# A helical minibinder on the ADP-ribose pyrophosphatase YjhB

The starting design is a 64-residue minibinder with three helices and a C-terminal tail, set against YjhB, a NUDIX-family ADP-ribose pyrophosphatase from Actinomycetota.

Target: MIAQRLRVAAYAVCSRDEHLLLARWVSPDGARRHWTLPGGGVEHAEDPFDAVVREVAEETGYEAQVELLLGVNSRTRTVESYEGGVVDLHMLGIFYRARIVGGDLRPETDGTTDLAQWIPIAQVATLERSAVVDIGLDLHRDTPPTGHREPIPTTSLQRH

Starting binder: MREIRRRIVRRMTREEKKLLLKMFREALKALKEGNKKAKEIYKILKAFVYELMAEQGYFSFSNF

Co-folded model of the target and the binder:
């Protein structure tokens, strides 16, 4: 049996003037990068509402105000441990629409992201990125009443 | 040993996780600059970083 893990993350969809706020994940050794929504793991006893505000501040320097719960998405992935075992990881993503109300854009230091930028939404499809970017944009555009959308097939540019 | 590392990583604060990444990056830099004494600490830190990345769902075994 493969060990099963559940991880909960909260993500912010912040759009302004046809631009989307993105953060760039960086691997521990600095060799790999991809774009993602501001966000990250919800800590023990932390409200996801608070987690998303904290993550926007850490990754972008901005103060965000949550406006809307957009939806919840489930994805699974197989991850490898240091000792070669595998874990079946269930990522439950909680997506919020948020508005920037303060702060100044700046990159995170000493973390898992190294850059934050407003990216023209029309340009997002050209970026190597996490699937959460496309999930968040889809929820943002359609605002389904249930907060649910069918899983979206991914391309090589979206497989993070 | 993996279970112990996993429990340690799961209990880390945000500040401790940032320090772990910083220390790992410093050890890797030292190793690339030819300081062979950094090899053992690099290996230890790498094991914790692997668990941290697996915990966050960013992990496949590639390039670090």
């Amino acid at each position: 049996m493969i060990a099963q893990r559940l991880r909960v993350a909260a993500y912010a969809v912040c759009s302004r003037d046809e631009h989307l706020l993105l953060a760039r994940w960086v691997s521990p050794d600095g060799a790999r990068r991809h774009w993602t929504l501001p966000g990250g793991g919800v800590e023990h006893a932390e409200d996801p509402f608070d987690a998303v505000v904290r993550e926007v501040a850490e990754e972008t320097g901005y103060e965000a105000q949550v406006e809307l719960l957009l939806g919840v998405n489930s994805r699974t992935r197989t991850v490898e441990s240091y000792e070669g075992g595998v874990v079946d990881l269930h990522m439950l993503g909680i997506f919020y629409r948020a508005r920037i109300v303060g702060g100044d854009l700046r990159p995170e230091t000493d973390g898992t992201t190294d850059l934050a930028q407003w990216i023209p939404i029309a340009q997002v499809a050209t970026l190597e990125r996490s699937a959460v970017v496309d999930i968040g944009l889809d929820l943002h555009r359609d605002t389904p009443p249930t907060g649910h959308r069918e899983p979206i097939p991914t391309t090589s540019l979206q497989r993070h | 040993m993996r279970e112990i590392r996993r429990r340690i990583v799961r209990r880390m604060t945000r500040e401790e996780k940032k320090l772990l990444l910083k220390m790992f990056r410093e050890a890797l830099k030292a190793l690339k600059e030819g300081n062979k004494k950094a090899k053992e600490i690099y290996k230890i830190l790498k094991a914790f970083v692997y668990e941290l990345m697996a915990e966050q769902g960013y992990f496949s075994f590639s390039n670090f």

Helix 1 lies by target S81 and E83. Helix 2 forms salt bridges with target E43, E58 and E108 and covers the loop at P28 and D29. Helix 3 touches target P28 and Y82, and the tail rests on W25.

Every structure and outcome here is computed rather than measured. Each step is compared with the baseline, the best design so far.

## The helices and the target's loops

The first step is R6->I, in helix 1, where the arginine lies against target R5, like charge beside like. The predicted verdict is neutral, and the baseline stays. I6 has no steady contact, and binder R5 loses its salt bridge to target E83, which may offset any relief from repulsion.

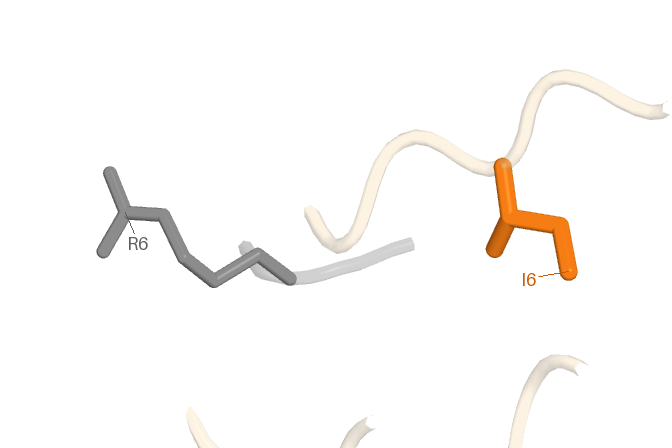
R6->I, with no target residue near enough to draw; close-ups show old side chains in gray, new ones in orange and target residues in blue. In every panel, a dashed line is a polar contact in that particular model; the discussion ignores those that don't recur across predictions.

Y50->F removes the hydroxyl from a helix 3 ring that leans on target Y82. As for predicted binding, it is about the same, and Y50 stays. F50 touches target S81 and Y82, suggesting that the ring does the work here.

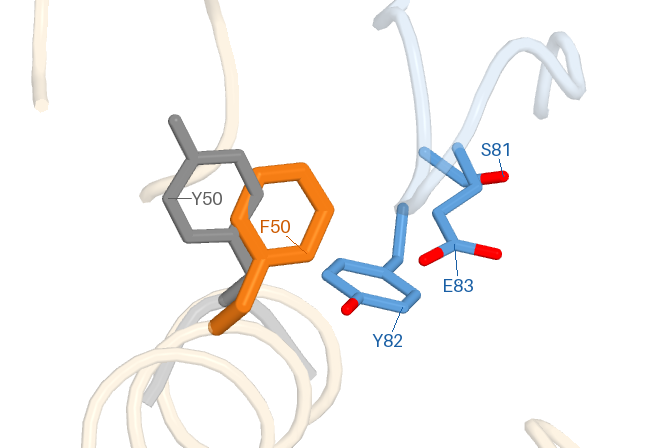
Y50->F beside target S81, Y82 and E83.

R25->K alters a helix 2 arginine that hydrogen bonds to the backbone of target P28 and G111. The bottom line is poorer predicted binding, so R25 remains. Lysine keeps only the G111 bond, probably because its single amine cannot span two loops as the broad guanidinium can.

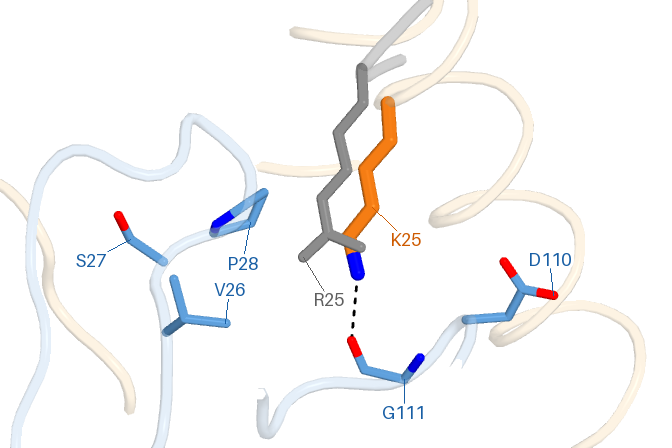
R25->K with target P28, G111 and their neighbors.

R2->K and V49->E come together, replacing residues that rest on target S81 and P28, respectively. Swap them in and the model gives a far weaker binder, so both are dropped. It cannot place the binder with confidence. A carboxylate against proline could be costly, but the two mutations are not tested separately.

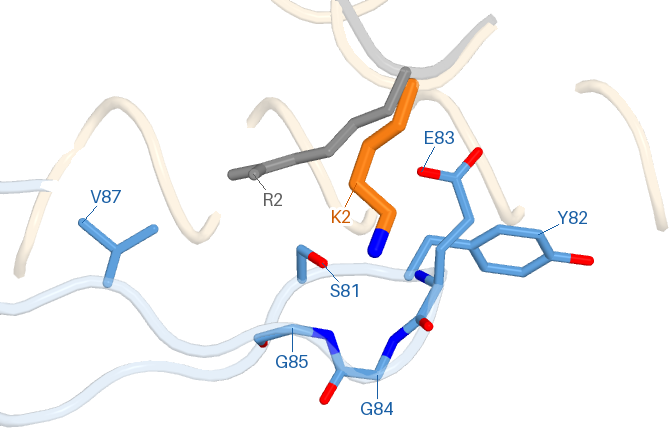
R2->K, laid onto the earlier pose, near target S81, Y82 and E83.

K22->D reverses a helix 2 charge that only grazes target D110. The computed verdict is a large loss, and K22 stays. No reliable pose emerges. The likely cause is repulsion between aspartates, though aspartate is also a poor helix former.

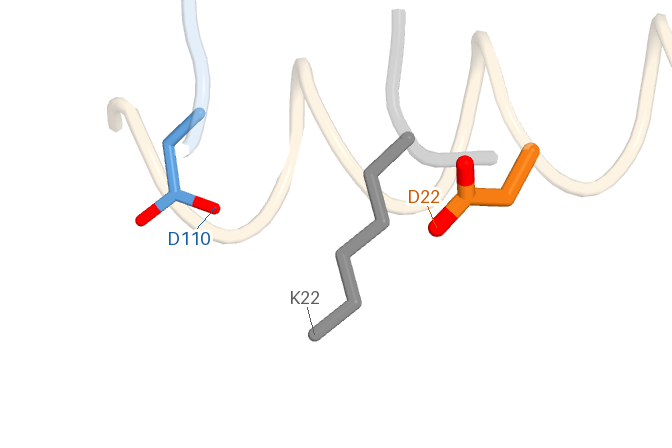
K22->D beside target D110.

## The strand surface and its edges

The next step pairs A54->I in helix 3 with Y58->H in the tail. The alanine just brushes target V79 and L89, while the tyrosine lies on W25. As for this pair, the binder is predicted to bind better, and it becomes the baseline.

I54 reaches target R5, V79, S81 and V87, and H58 adds a hydrogen bond to W25 while still packing there. Fuller hydrophobic packing and the new polar contact could each help, so the credit belongs to the pair.

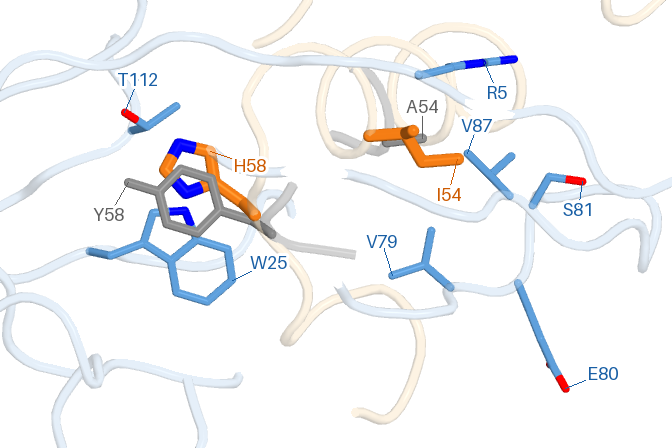
A54->I and Y58->H with target residues including R5, W25, V79, S81 and V87.

F59->S removes a tail ring that sits on target R77, V79, L89 and M91. The bottom line is little change in predicted binding, and F59 is retained. Serine hydrogen bonds to target R77 and stays against it, perhaps compensating for the lost hydrophobic contact.

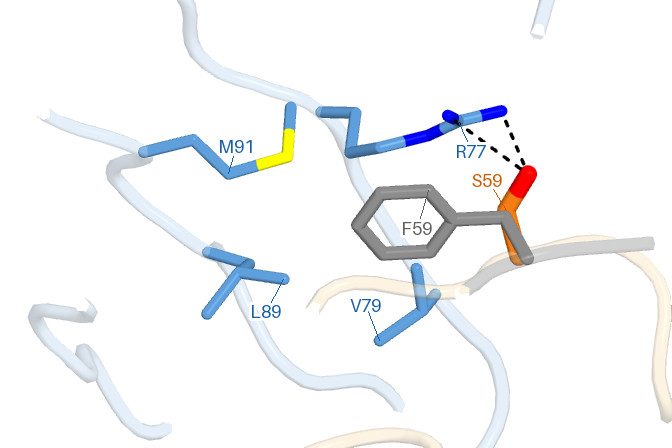
F59->S with target R77, V79, L89 and M91.

R2->E reverses the charge of a residue that now hydrogen bonds to target S81 and lies close to target R5. Swap it in and the predicted binder is stronger, giving a new baseline.

E2 keeps the S81 bond and adds bonds to the backbone of target Y82 and E83. A carboxylate suits backbone NH groups and no longer repels target R5, which seems to outweigh having acidic E83 nearby.

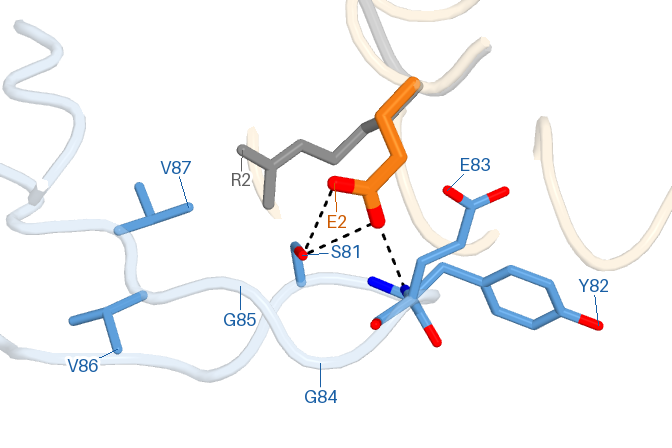
R2->E beside target S81, Y82, E83 and their neighbors.

S62->P changes a tail residue that is in only faint contact with target R32. The computed verdict is neutral, so S62 stays. Proline finds no steady partner, and there was presumably little to lose.

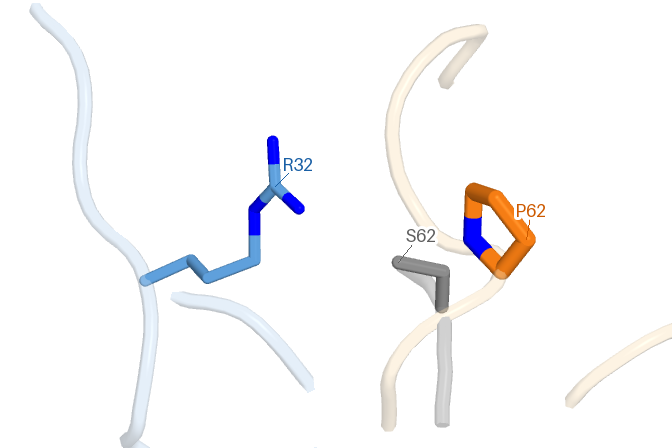
S62->P near target R32.

Q56->E puts a charge on a helix 3 residue whose backbone hydrogen bonds to target R7. As for this mutation, predicted binding improves, and it joins the baseline.

E56 forms a salt bridge with target R7, the likeliest source of the gain. It also sits near acidic target E43, but binder K17 now pairs with E43 and may soften that repulsion. A few contacts elsewhere are lost, including the bond from binder E2 to target Y82.

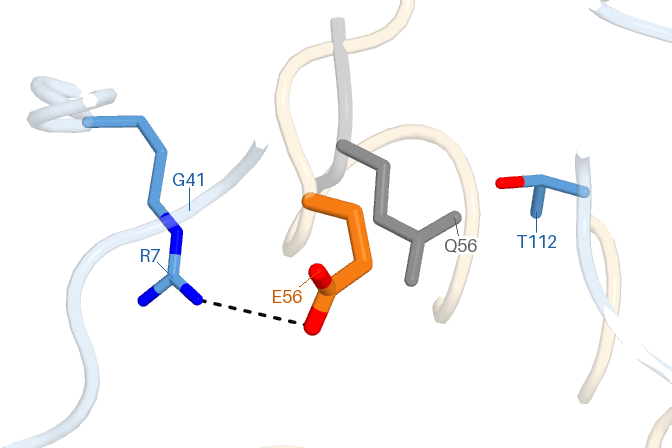
Q56->E with target R7, G41 and T112.

## The tail and neighboring helices

S60->P and F61->M change adjacent tail residues whose backbones both hydrogen bond to target R32. S60 also bonds to target R77 and H160, and F61 lies on V79. The bottom line is weaker predicted binding, and the pair is discarded.

P60 touches target V79, M61 has no steady partner, and those hydrogen bonds are gone. The tail seems to lose its anchorage, though this step cannot apportion the blame.

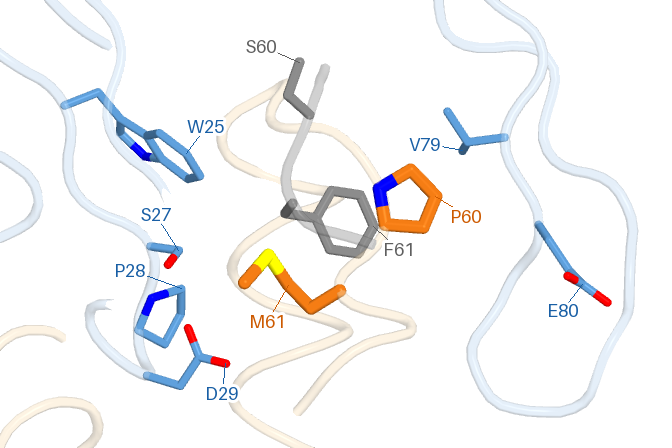
S60->P and F61->M, with the old binder laid onto the new pose, near target residues including W25, P28 and V79.

F61->M is then tried alone, replacing the residue that holds target R32 and V79. Swap it in and the binder is predicted to be weaker, so F61 stays. Methionine merely grazes target Y82, and binder I54 slips off target S81 and V87. The rigid ring may be what seats the backbone against R32.

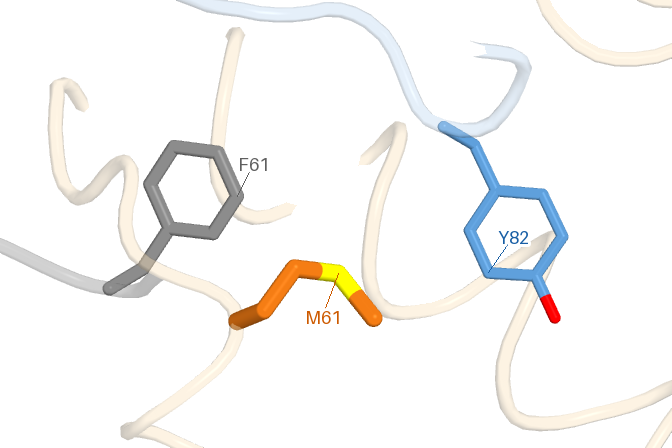
F61->M, with the old binder laid onto the new pose, near target Y82.

S60->P alone replaces the serine bonded to target R32, R77 and H160. The predicted verdict is a loss, and S60 is kept. Proline only brushes target R32 and H160. It has neither a hydroxyl nor a backbone NH and it restricts the chain, which plausibly explains the missing bonds.

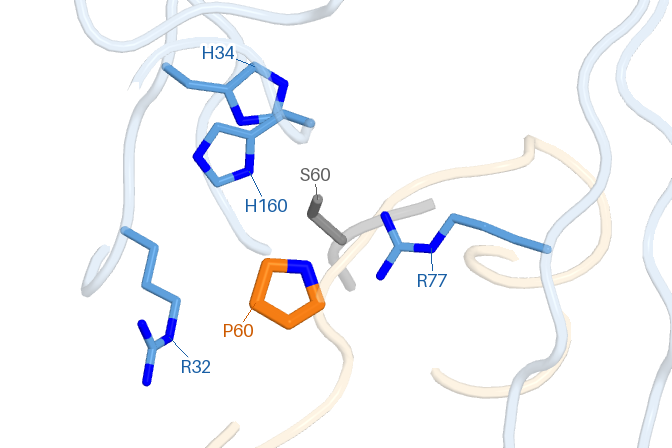
S60->P with target R32, H34, R77 and H160.

E55->D comes with a second try of F59->S. In helix 3, E55 forms a salt bridge with target R5 and a backbone bond to target R7. F59 now covers target R75, T76, R77, L89 and M91. As for these two, modelled binding is worse, and neither is kept.

D55 retains the salt bridge but loses the backbone bond, while S59 contacts only target R77. F59->S was neutral earlier, which might implicate D55, but the baseline and the ring's contacts have since changed, so the cause is unresolved.

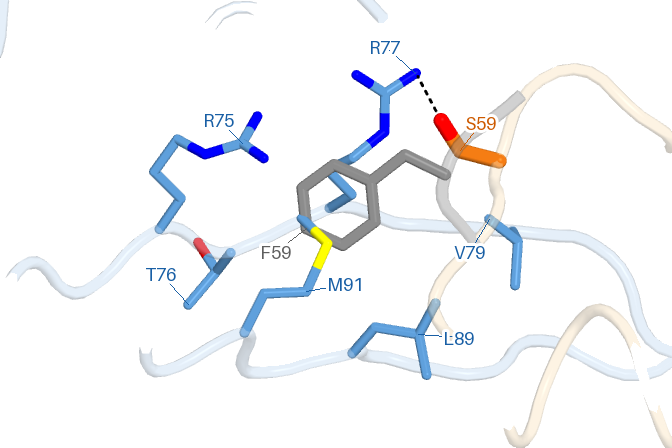
F59->S with target R75, T76, R77, V79, L89 and M91.

L21->M alters a helix 2 leucine resting on target G111. The bottom line is that predicted binding holds about level, and L21 stays. Methionine leans on target P28 instead, apparently trading one modest contact for another.

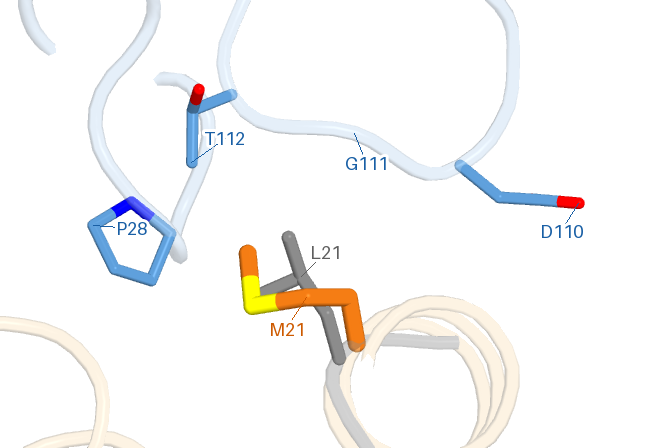
L21->M with target P28, D110, G111 and T112.

E56->P replaces the helix 3 glutamate paired with target R7. Swap it in and the prediction is a far weaker binder, so E56 remains.

Proline touches target R7 and bonds to it through the backbone, but the salt bridge is gone and the pose shifts. Binder H58 loses its bond to target W25, and E2 its bond to target E83. Lost charge and a distorted helix probably both contribute.

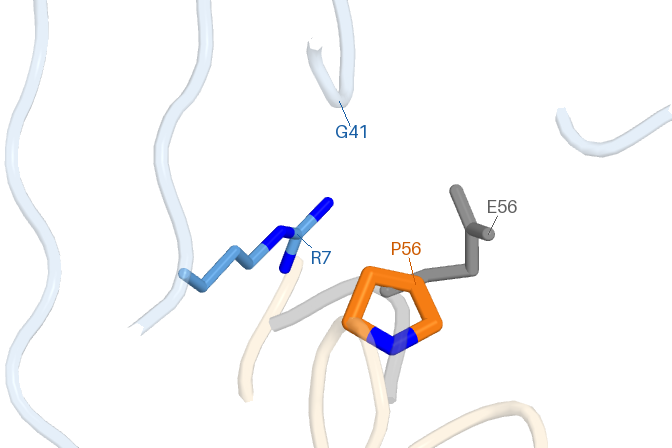
E56->P with target R7 and G41.

S60->P returns alongside F64->N. The serine bonds to target R32, R77 and H160, and the terminal phenylalanine lies on P28 and D29. The computed verdict is a loss, leaving the baseline unchanged. Neither new residue holds a steady contact. Since S60->P is unfavorable alone, the effect of F64->N remains unknown.

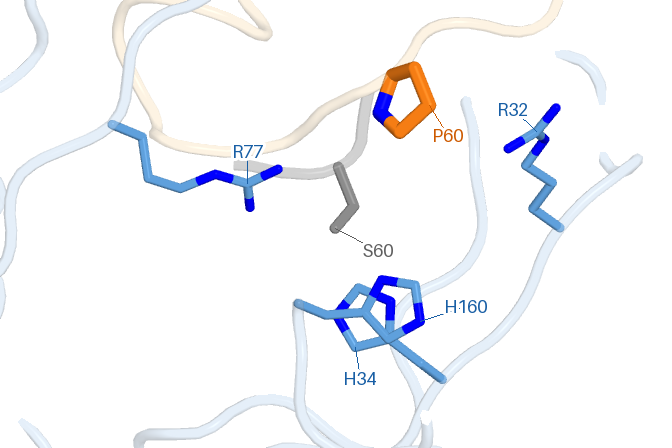
S60->P beside target R32, H34, R77 and H160.

## The whole interface

The best design carries R2->E, A54->I, Q56->E and Y58->H. It is predicted to bind far better than the start, with a confidently modelled interface.

Final binder: MEEIRRRIVRRMTREEKKLLLKMFREALKALKEGNKKAKEIYKILKAFVYELMIEEGHFSFSNF

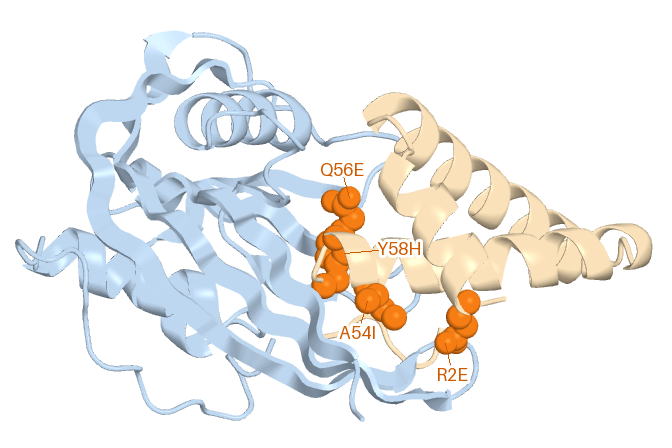
The final complex, with the target in pale blue, the binder in pale orange and side chains that differ from the start as orange spheres.

The predictions favor glutamate at binder position 2, facing the target's S81 to E83 turn, and at 56, facing target R7. Helix 2 should offer basic residues: arginine at 25 to bridge the target's P28 and G111 backbones, and lysine at 22 beside D110. Isoleucine at 54, against target V87, and histidine at 58, bonded to W25, are favored as a pair. The tail does best with serine at 60 and phenylalanine at 61, holding target R32, R77 and V79.

The tested changes at binder positions 6, 21, 50 and 62 make little predicted difference, and 59 tolerates serine in one setting. The predictions argue against aspartate at 22, lysine at 25, proline at 56 or 60, and methionine at 61, as well as the combinations R2->K with V49->E and E55->D with F59->S.